# Mutations in a nanobody designed against an alphaproteobacterial copper-binding protein

Target, a copper-binding protein from Alphaproteobacteria (possibly a single domain): MKFAFALVASLAIVGAAQAQDHGGHGGHAGHEASAAAVEGIGVVRAIDAKKASITINHEPIKALNWPQMTMPFKVSDPAVLANVKVGAKVRFTLKDKKITAIRPF

Starting nanobody (VHH): QVQLVESGGGSVQAGGSLRLSCAASGRTSSILSIAWFRQAPGKERENVAVISWRSGSTYYAESVKGRFTISRDNAKNTVYLQMNSLKPEDTAVYYCAAMNFDPDSDDGDDWNEYWGQGTQVTVSS

Folding the sequences together gives this model.
């Protein structure tokens, strides 16, 4: 598995999420569920609805140690793109490399 | 499909400087960003600096701000880490990493990460 740029954020979140709690012995799957949601802000540069992809020029994202970049993201559900337009400034939620929510800024 | 080779590591005394290089080859047109990471013995790997390939926007870890500078050269395929005012706690293996995008991928994973082999930096008191 490849983890270059998500690895730093995952390590920070994993450290915070190791409260070890309810678990059954092998039931640490909740471990991964607590790690991931990150908020971003940016301007939409392109949408490819057929590939469920959106390209955003996003502001720096401190939780991921990302500078400003223009990059594509897959969305978790095509419905997330339904009312999003190129040129719009948006607030988005990023989880597991995918955008799970987009809202107007 | 991107290969990364680090160079420039070595030993210096505290207060000294080193310049690391990360030479990229292969499908370099698809690079989104290059980052430097480091891992000290017994510690987790940590991000040090990132540069956006196209815009040149940068990020630095708080522990290196003002001392380290990430840059791209005019040849476009090499990224540098200039390390000034080095401290013993900067001793680590330094890795460069690339985040690439494949716009023609039909799977759920539109970007890939590539890593160099690492270069040792040792800062003595």
């Amino acid at each position: 598995m490849k983890f270059a740029f998500a690895l730093v954020a995952s390590l920070a979140i994993v450290g915070a999420a190791q409260a070890q709690d309810h678990g059954g012995h092998g039931g640490h799957a909740g471990h991964e569920a607590s790690a991931a949601a990150v908020e971003g802000i940016g301007v939409v540069r392109a949408i490819d609805a057929k590939k469920a992809s959106i390209t955003i020029n996003h502001e720096p994202i401190k939780a991921l140690n990302w500078p400003q970049m223009t990059m594509p993201f897959k969305v978790s559900d095509p419905a997330v793109l339904a009312n999003v337009k190129v040129g719009a400034k948006v607030r988005f939620t990023l989880k597991d490399k995918k955008i799970t929510a987009i809202r107007p800024f | 499909q991107v290969q990364l080779v680090e160079s420039g590591g070595g030993s210096v005394q505290a207060g000294g400087s080193l310049r690391l290089s990360c030479a990229a080859s292969g499908r370099t047109s698809s690079i989104l960003s290059i980052a430097w990471f480091r891992q000290a013995p017994g510690k987790e790997r940590e991000n040090v600096a990132v540069i956006s390939w196209r815009s040149g926007s940068t990020y630095y870890a708080e522990s290196v701000k003002g001392r380290f500078t990430i840059s791209r050269d005019n040849a476009k395929n090499t990224v540098y880490l200039q390390m000034n005012s080095l401290k013993p706690e900067d001793t680590a293996v330094y890795y460069c990493a690339a985040m690439n995008f494949d716009p023609d991928s039909d799977d759920g994973d539109d970007w890939n990460e590539y890593w160099g082999q690492g270069t040792q930096v040792t800062v003595s008191s």

The site centers on the target's Asn65–Gln68 loop and the following strand, Met69–Lys74, with Lys97 and the N-terminal residues also taking part. In the starting model, the nanobody's CDR2 lies along the loop, while CDR1 and CDR3 meet at target Met71. CDR3 also reaches Trp66 and Pro72 and forms salt bridges with Lys74 and Lys97. Several nanobody residues, some in the framework, contact target Ala4 and Phe5.

Every structure here, and every gain, loss or lack of change in binding, is computed rather than measured. Residues are numbered sequentially along each chain, not by an antibody scheme. All mutations are in the nanobody, and each trial is built on and compared with the current lead, initially the starting design.

## Trial 1: D106N

Asp106, in CDR3, has no persistent contact with the target. Replacing it with Asn decreases predicted affinity, and the mutation is dropped. The variant cannot be placed reliably on the target. Contacts do not explain the loss, though the carboxylate may help shape CDR3 or complement the site's lysines from a distance.

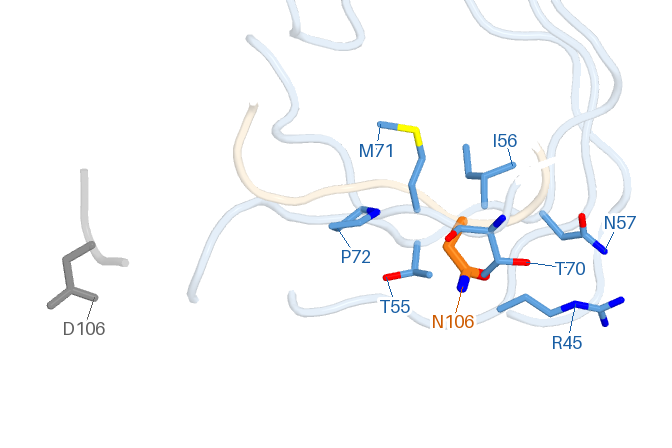
D106N overlaid on the lead's pose near target Thr70, Met71 and Pro72, with the old side chain in gray, the new one in orange and target residues in blue. Dashes in these pictures mark polar contacts in a single prediction; the text goes by what most predictions agree on, which may be fewer bonds.

## Trial 2: L32D

Leu32, in CDR1, rests against target Met71. With Asp here, computed binding goes down sharply, so Leu stays. No dependable model of the complex emerges. A plausible reason is the cost of stripping water from a charged group beside a methionine, which offers no compensating charge.

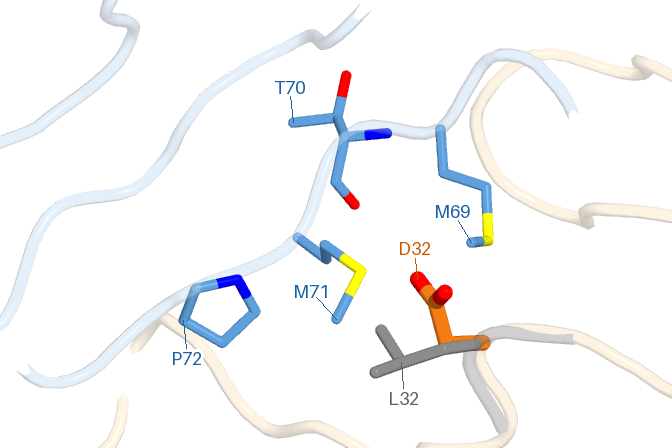
L32D overlaid on the lead's pose, with target Met69 to Pro72.

## Trial 3: P103S

Pro103, in CDR3, only grazes target Lys51. Changing it to Ser leaves predicted affinity about the same, and the lead is unchanged. Ser103 finds no lasting partner. The nanobody shifts, bringing its Arg45 and Trp115 against target Met1 and its Ser52 against Met69, while its Val50 leaves Phe5. The proline ring appears dispensable.

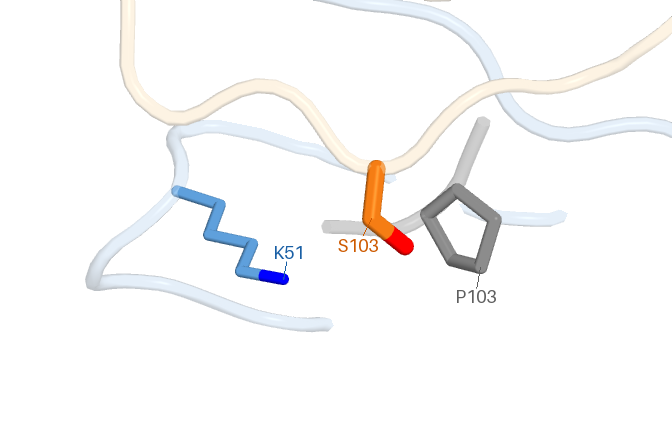
P103S beside target Lys51.

## Trial 4: D106Y

Asp106, which makes no regular target contact, is now replaced by an aromatic Tyr. The variant is predicted to bind more weakly and is set aside. Its placement is uncertain. Both a similarly sized amide and a large ring fare worse than Asp, which suggests that the negative charge matters.

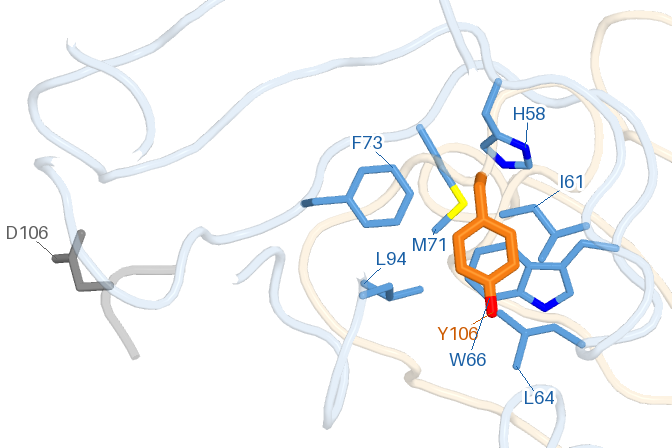
D106Y overlaid on the lead's pose, with target residues including Trp66, Met71 and Phe73.

## Trial 5: L32Q

Leu32, the CDR1 partner of target Met71, becomes Gln. Predicted affinity decreases, though less than with Asp, and Leu is retained. The binding orientation is again unresolved. A neutral amide is probably easier to accommodate than a charge, but the longer, flexible Gln may fit this spot poorly.

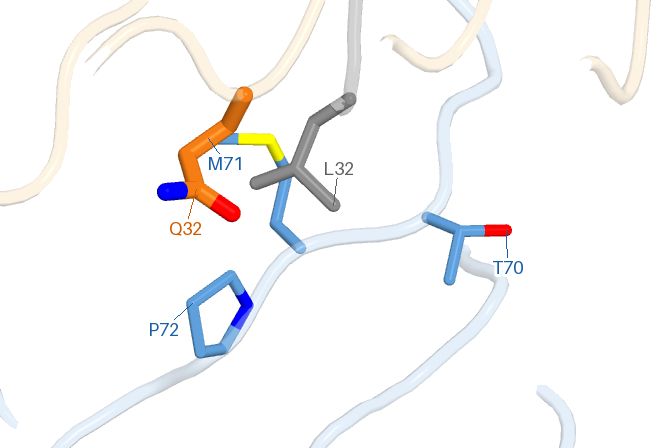
L32Q with target Thr70, Met71 and Pro72.

## Trial 6: S33E and D106S

Ser33, in CDR1, lightly contacts target Phe5 and Met69, whereas Asp106 has no stable partner. With Glu and Ser in their respective places, computed binding goes down steeply, and neither is kept. There is no trustworthy pose to inspect. Glu may be too large and too charged for these nonpolar neighbors, but other replacements of Asp106 are already unfavorable, so the loss cannot be apportioned.

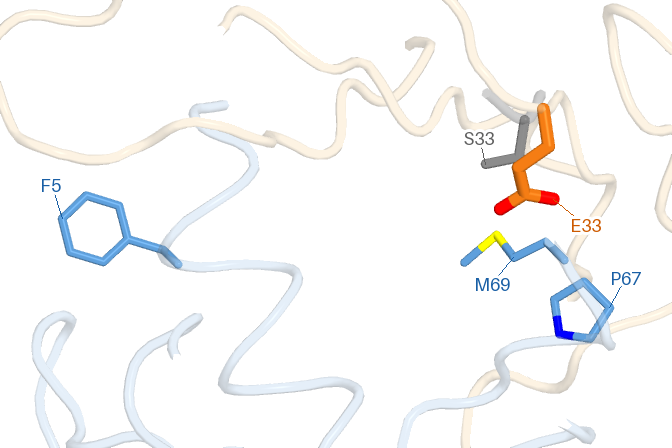
S33E with target Phe5, Pro67 and Met69.

## Trial 7: R54N

Arg54, in CDR2, makes no sustained contact with the target. On substitution with Asn, predicted affinity increases, and this variant becomes the current lead. Asn54 does not engage the target either, but neighboring Ser55 gains a hydrogen bond to the backbone of target Gln68, while nanobody Val50 loses contact with Phe5. The benefit seems indirect: Asn may favor a turn that positions Ser55, or removing a positive charge may suit a site bearing lysines.

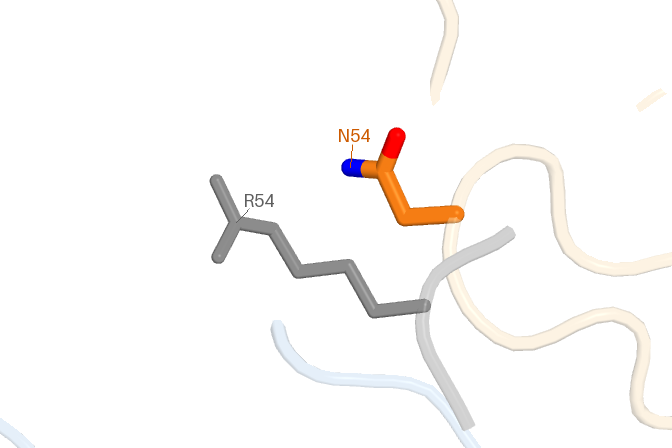
R54N, with no target residue close enough to be drawn.

## Trial 8: S52R and S55I

In CDR2, Ser52 skims target Pro67, Gln68 and Met69, and Ser55 hydrogen-bonds to Gln68, including its backbone. They become Arg and Ile, respectively. The variant is predicted to bind far more weakly and is discarded. It has no well-defined position on the target. Arg may crowd the target loop, and Ile has no hydroxyl for hydrogen bonding, so either could be responsible.

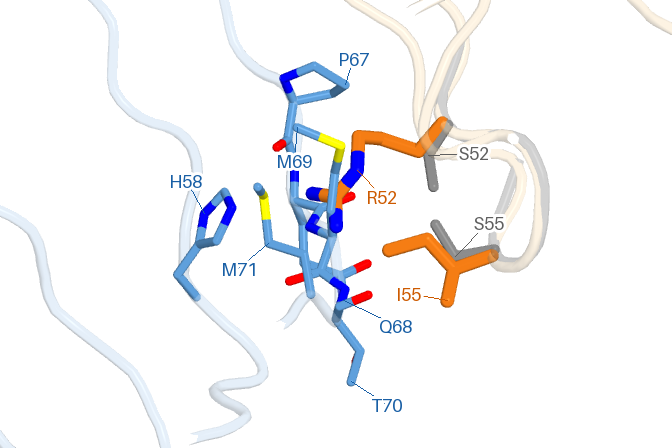
S52R and S55I overlaid on the lead's pose, with target residues including Pro67, Gln68 and Met69.

## Trial 9: L32F and A35G

This CDR1 pair replaces Leu32, which contacts target Met71, with Phe, and Ala35, which contacts target Phe5, with Gly. Computed binding goes down, leaving the lead as it is. Phe32 still meets Met71, but Gly35 hardly reaches Phe5, and nanobody Met99 loses its own contact with Met71. Nanobody Phe101 gains a contact with target Lys74, and Asp104 a salt bridge with Lys51. These apparently fail to offset looser nonpolar packing, which could stem from either mutation.

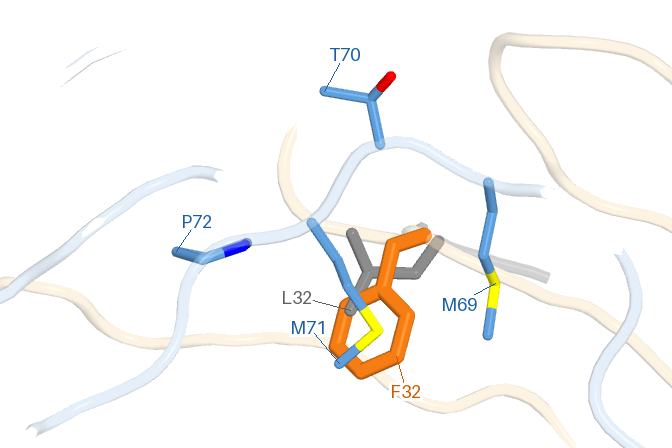
L32F with target Met69 to Pro72.

## Trial 10: P103E

In the current lead, Pro103 has no consistent target contact. Glu at this position makes no appreciable difference to predicted affinity and is not adopted in this trial. It also stays clear of the target. As with Ser, the result suggests an exposed position that tolerates polar side chains.

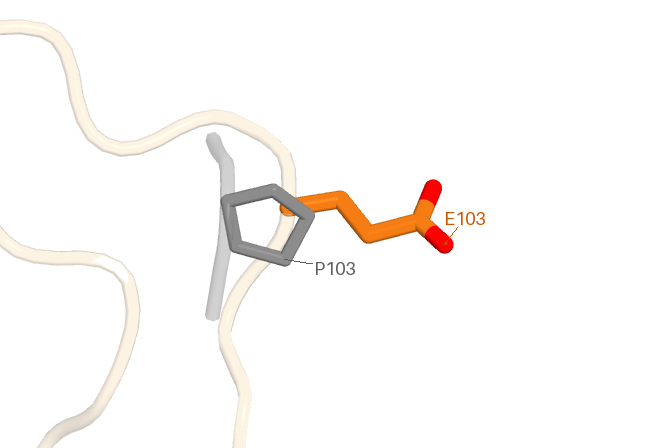
P103E, with no target residue within drawing range.

## Trial 11: A98L and F101N

In CDR3, Ala98 brushes target Phe5, and Phe101 lies against target Pro72. With Leu98 and Asn101, predicted affinity decreases, and the pair is not carried forward. Leu98 makes no lasting contact, while Asn101 still reaches Pro72. The nanobody moves, gaining a contact between its Trp115 and target Phe5 but losing the Ser55 hydrogen bond to the Gln68 backbone, the Ser57 contact with Gln68 and the Tyr59 hydrogen bond to Asn65. Either CDR3 change may thus loosen CDR2 from the target loop.

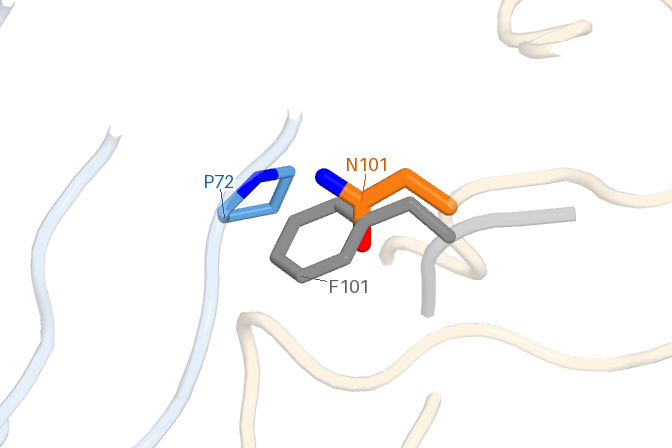
F101N beside target Pro72.

## Trial 12: F101L and D107Y

Phe101, the partner of target Pro72, becomes Leu, and Asp107, which has no regular target contact, becomes Tyr. Computed binding goes down markedly, so both original residues stay. The complex cannot be modelled with confidence. Leu lacks the flat face that stacks well on proline, and Tyr removes a negative charge from CDR3, but their effects cannot be separated.

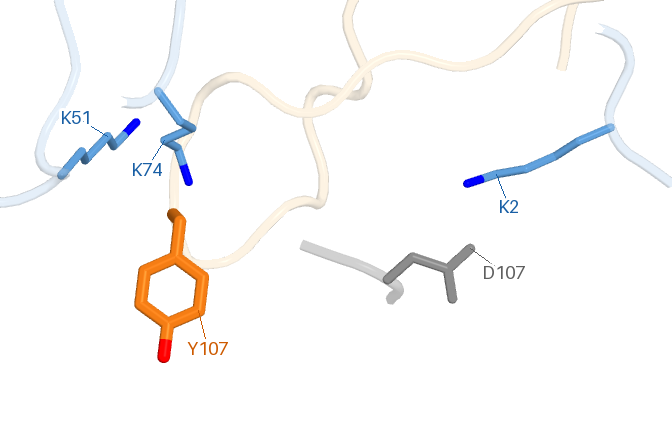
D107Y overlaid on the lead's pose, with target Lys2, Lys51 and Lys74.

## Trial 13: S52Y and S55P

Ser52, at the edge of contact with target Pro67–Met69, changes to Tyr, and Ser55, hydrogen-bonded to target Gln68, changes to Pro. There is a large decrease in predicted affinity, and the lead stands. No reliable binding mode is found. As in trial 8, the pair adds bulk at 52 and removes the hydroxyl at 55; Pro may also distort the CDR2 turn.

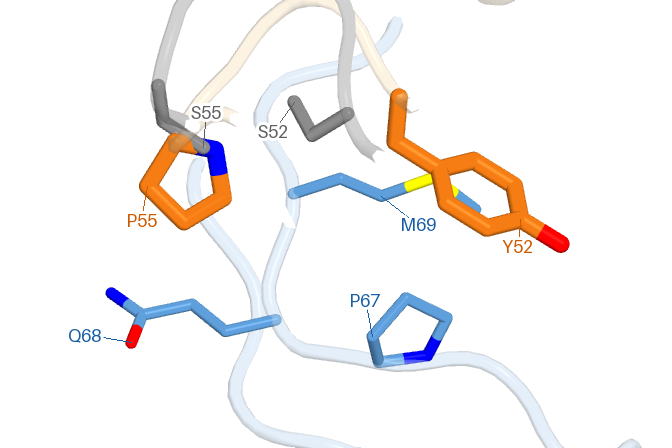
S52Y and S55P with target Pro67, Gln68 and Met69.

## Trial 14: S33A and P103E

Ser33, in slight contact with target Phe5 and Met69, becomes Ala, and the noncontacting Pro103 becomes Glu. The variant is predicted to bind much more tightly and takes over as the current lead, with both mutations. Ala33 just reaches Met69, and Glu103 stays away from the target. Because P103E alone is neutral on the same background, S33A is the likelier source of the gain. The contacts reveal little, but removing a hydroxyl beside a methionine may ease burial without adding bulk.

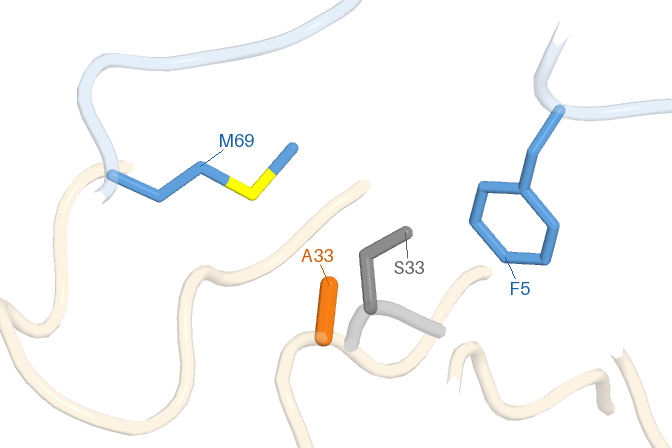
S33A with target Phe5 and Met69.

## Trial 15: L32N and N112Y

Leu32 now contacts both Met71 and Pro72 of the target, while Asn112, in CDR3, grazes target Phe3 and Lys97. With Asn32 and Tyr112, computed binding goes up, and both pass into the current lead. Asn32 keeps the Met71 contact, and Tyr112 lightly meets target Trp66. The pose shifts: nanobody Asp110 gains a backbone hydrogen bond to Lys97, and Trp111 reaches Leu94, while Ala35 leaves Phe5 and Phe37 leaves Ala4 and Phe5.

Better seating of CDR3 may explain the gain, although neither mutation is tested alone. Asn is shorter than Gln and, unlike Asp, uncharged, which may be why it is accommodated here.

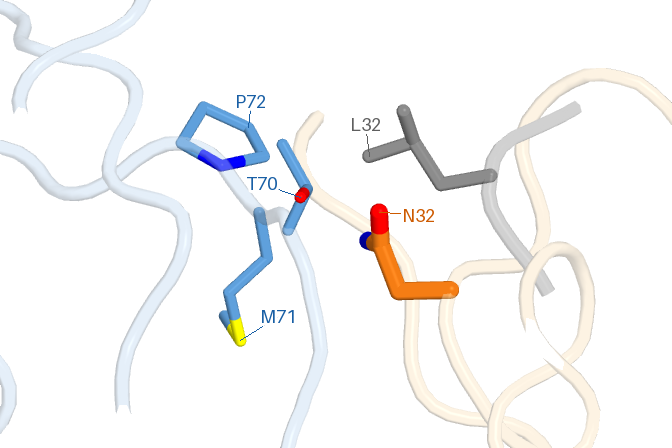
L32N with target Thr70, Met71 and Pro72.

## Trial 16: M99L and E113N

In CDR3, Met99 nestles among target Trp66, Met69 and Met71, and Glu113 lies against target Lys2. Replacing them with Leu and Asn, respectively, leaves computed binding essentially level, and the pair is not taken up. Leu99 preserves all three contacts, whereas Asn113 only skims Lys2 and Lys97. With a shift in pose, nanobody Trp111 gains target Leu64, and Ser57 loses its packing against Gln68. Leu seems an adequate nonpolar substitute, although opposing effects could be cancelling.

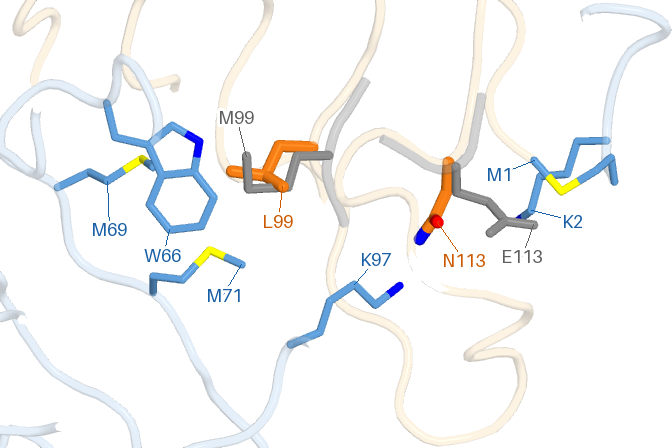
M99L and E113N with target residues including Lys2, Trp66, Met69, Met71 and Lys97.

## Trial 17: F101Y

Phe101, which now spans target Pro72, Phe73 and Lys74, is changed to Tyr. Predicted affinity holds roughly steady, so Phe remains. Tyr keeps those contacts, adds target Met71 and Lys97, and hydrogen-bonds to the backbones of Lys74 and Lys97. The pose moves, and nanobody Asp107 forms a salt bridge with target Lys98. The new bonds may merely repay the cost of burying a hydroxyl.

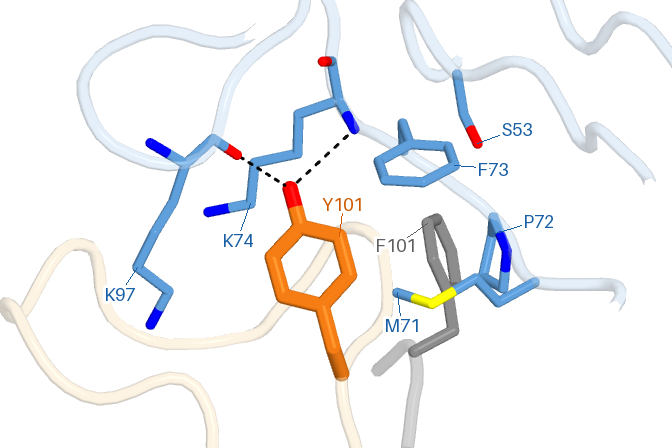
F101Y with target residues including Met71 to Lys74 and Lys97.

## Trial 18: A33V

Ala33, just within reach of target Met69, is enlarged to Val. The variant is predicted to bind much more weakly, and Ala is kept. Val presses more fully against Met69, but the nanobody shifts, its Met99 loses that same partner, and its Ser57 loses both packing and a hydrogen bond with Gln68. The branched side chain probably acts as a wedge where there is little spare room.

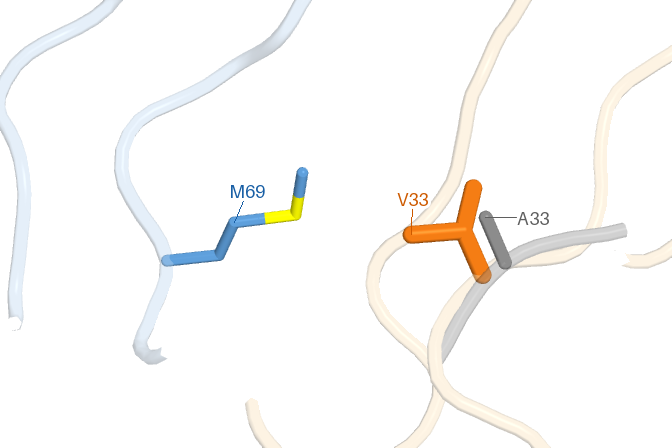
A33V beside target Met69.

## Final design

The best design overall is that of trial 15: QVQLVESGGGSVQAGGSLRLSCAASGRTSSINAIAWFRQAPGKERENVAVISWNSGSTYYAESVKGRFTISRDNAKNTVYLQMNSLKPEDTAVYYCAAMNFDEDSDDGDDWYEYWGQGTQVTVSS

It carries L32N, S33A, R54N, P103E and N112Y. Its predicted affinity is far higher than that of the starting design, and its interface is modelled with confidence.

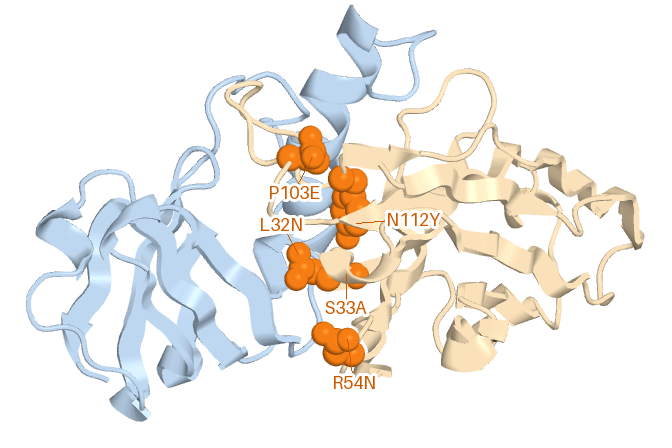
The final complex, with the target in pale blue, the nanobody in pale orange and side chains that differ from the start as orange spheres.

## What the predictions favor at this site

The predictions favor a nonpolar CDR3 core. Nanobody Met99 covers target Trp66, Met69 and Met71, and Leu appears tolerable there. Trp111, never varied, contacts Trp66, Met71, Phe73, Leu94 and Lys97, beside a backbone hydrogen bond from Asp110 to Lys97. Position 101 suits Phe or Tyr along the Pro72–Lys74 strand; both variants lacking the ring fare worse, though each has a second mutation.

At the target's Asn65–Gln68 loop, the models favor hydrogen bonds from nanobody Tyr59 to Asn65 and Ser57 to Gln68, supported by packing from Asn47 and Val50. Asn is preferred to Arg at 54, and replacing Ser52 and Ser55 together with larger residues is best avoided.

In CDR1, position 33 favors a small nonpolar Ala beside target Met69, with Val apparently too large. Position 32, against target Met71, accepts Leu or, alongside Tyr112, Asn, but disfavors Asp and Gln. Nanobody Asp106 is worth keeping despite its lack of direct contact, whereas position 103 is permissive. Contacts with target Ala4 and Phe5 appear expendable, and extra contacts need not raise predicted affinity, especially when they displace existing ones.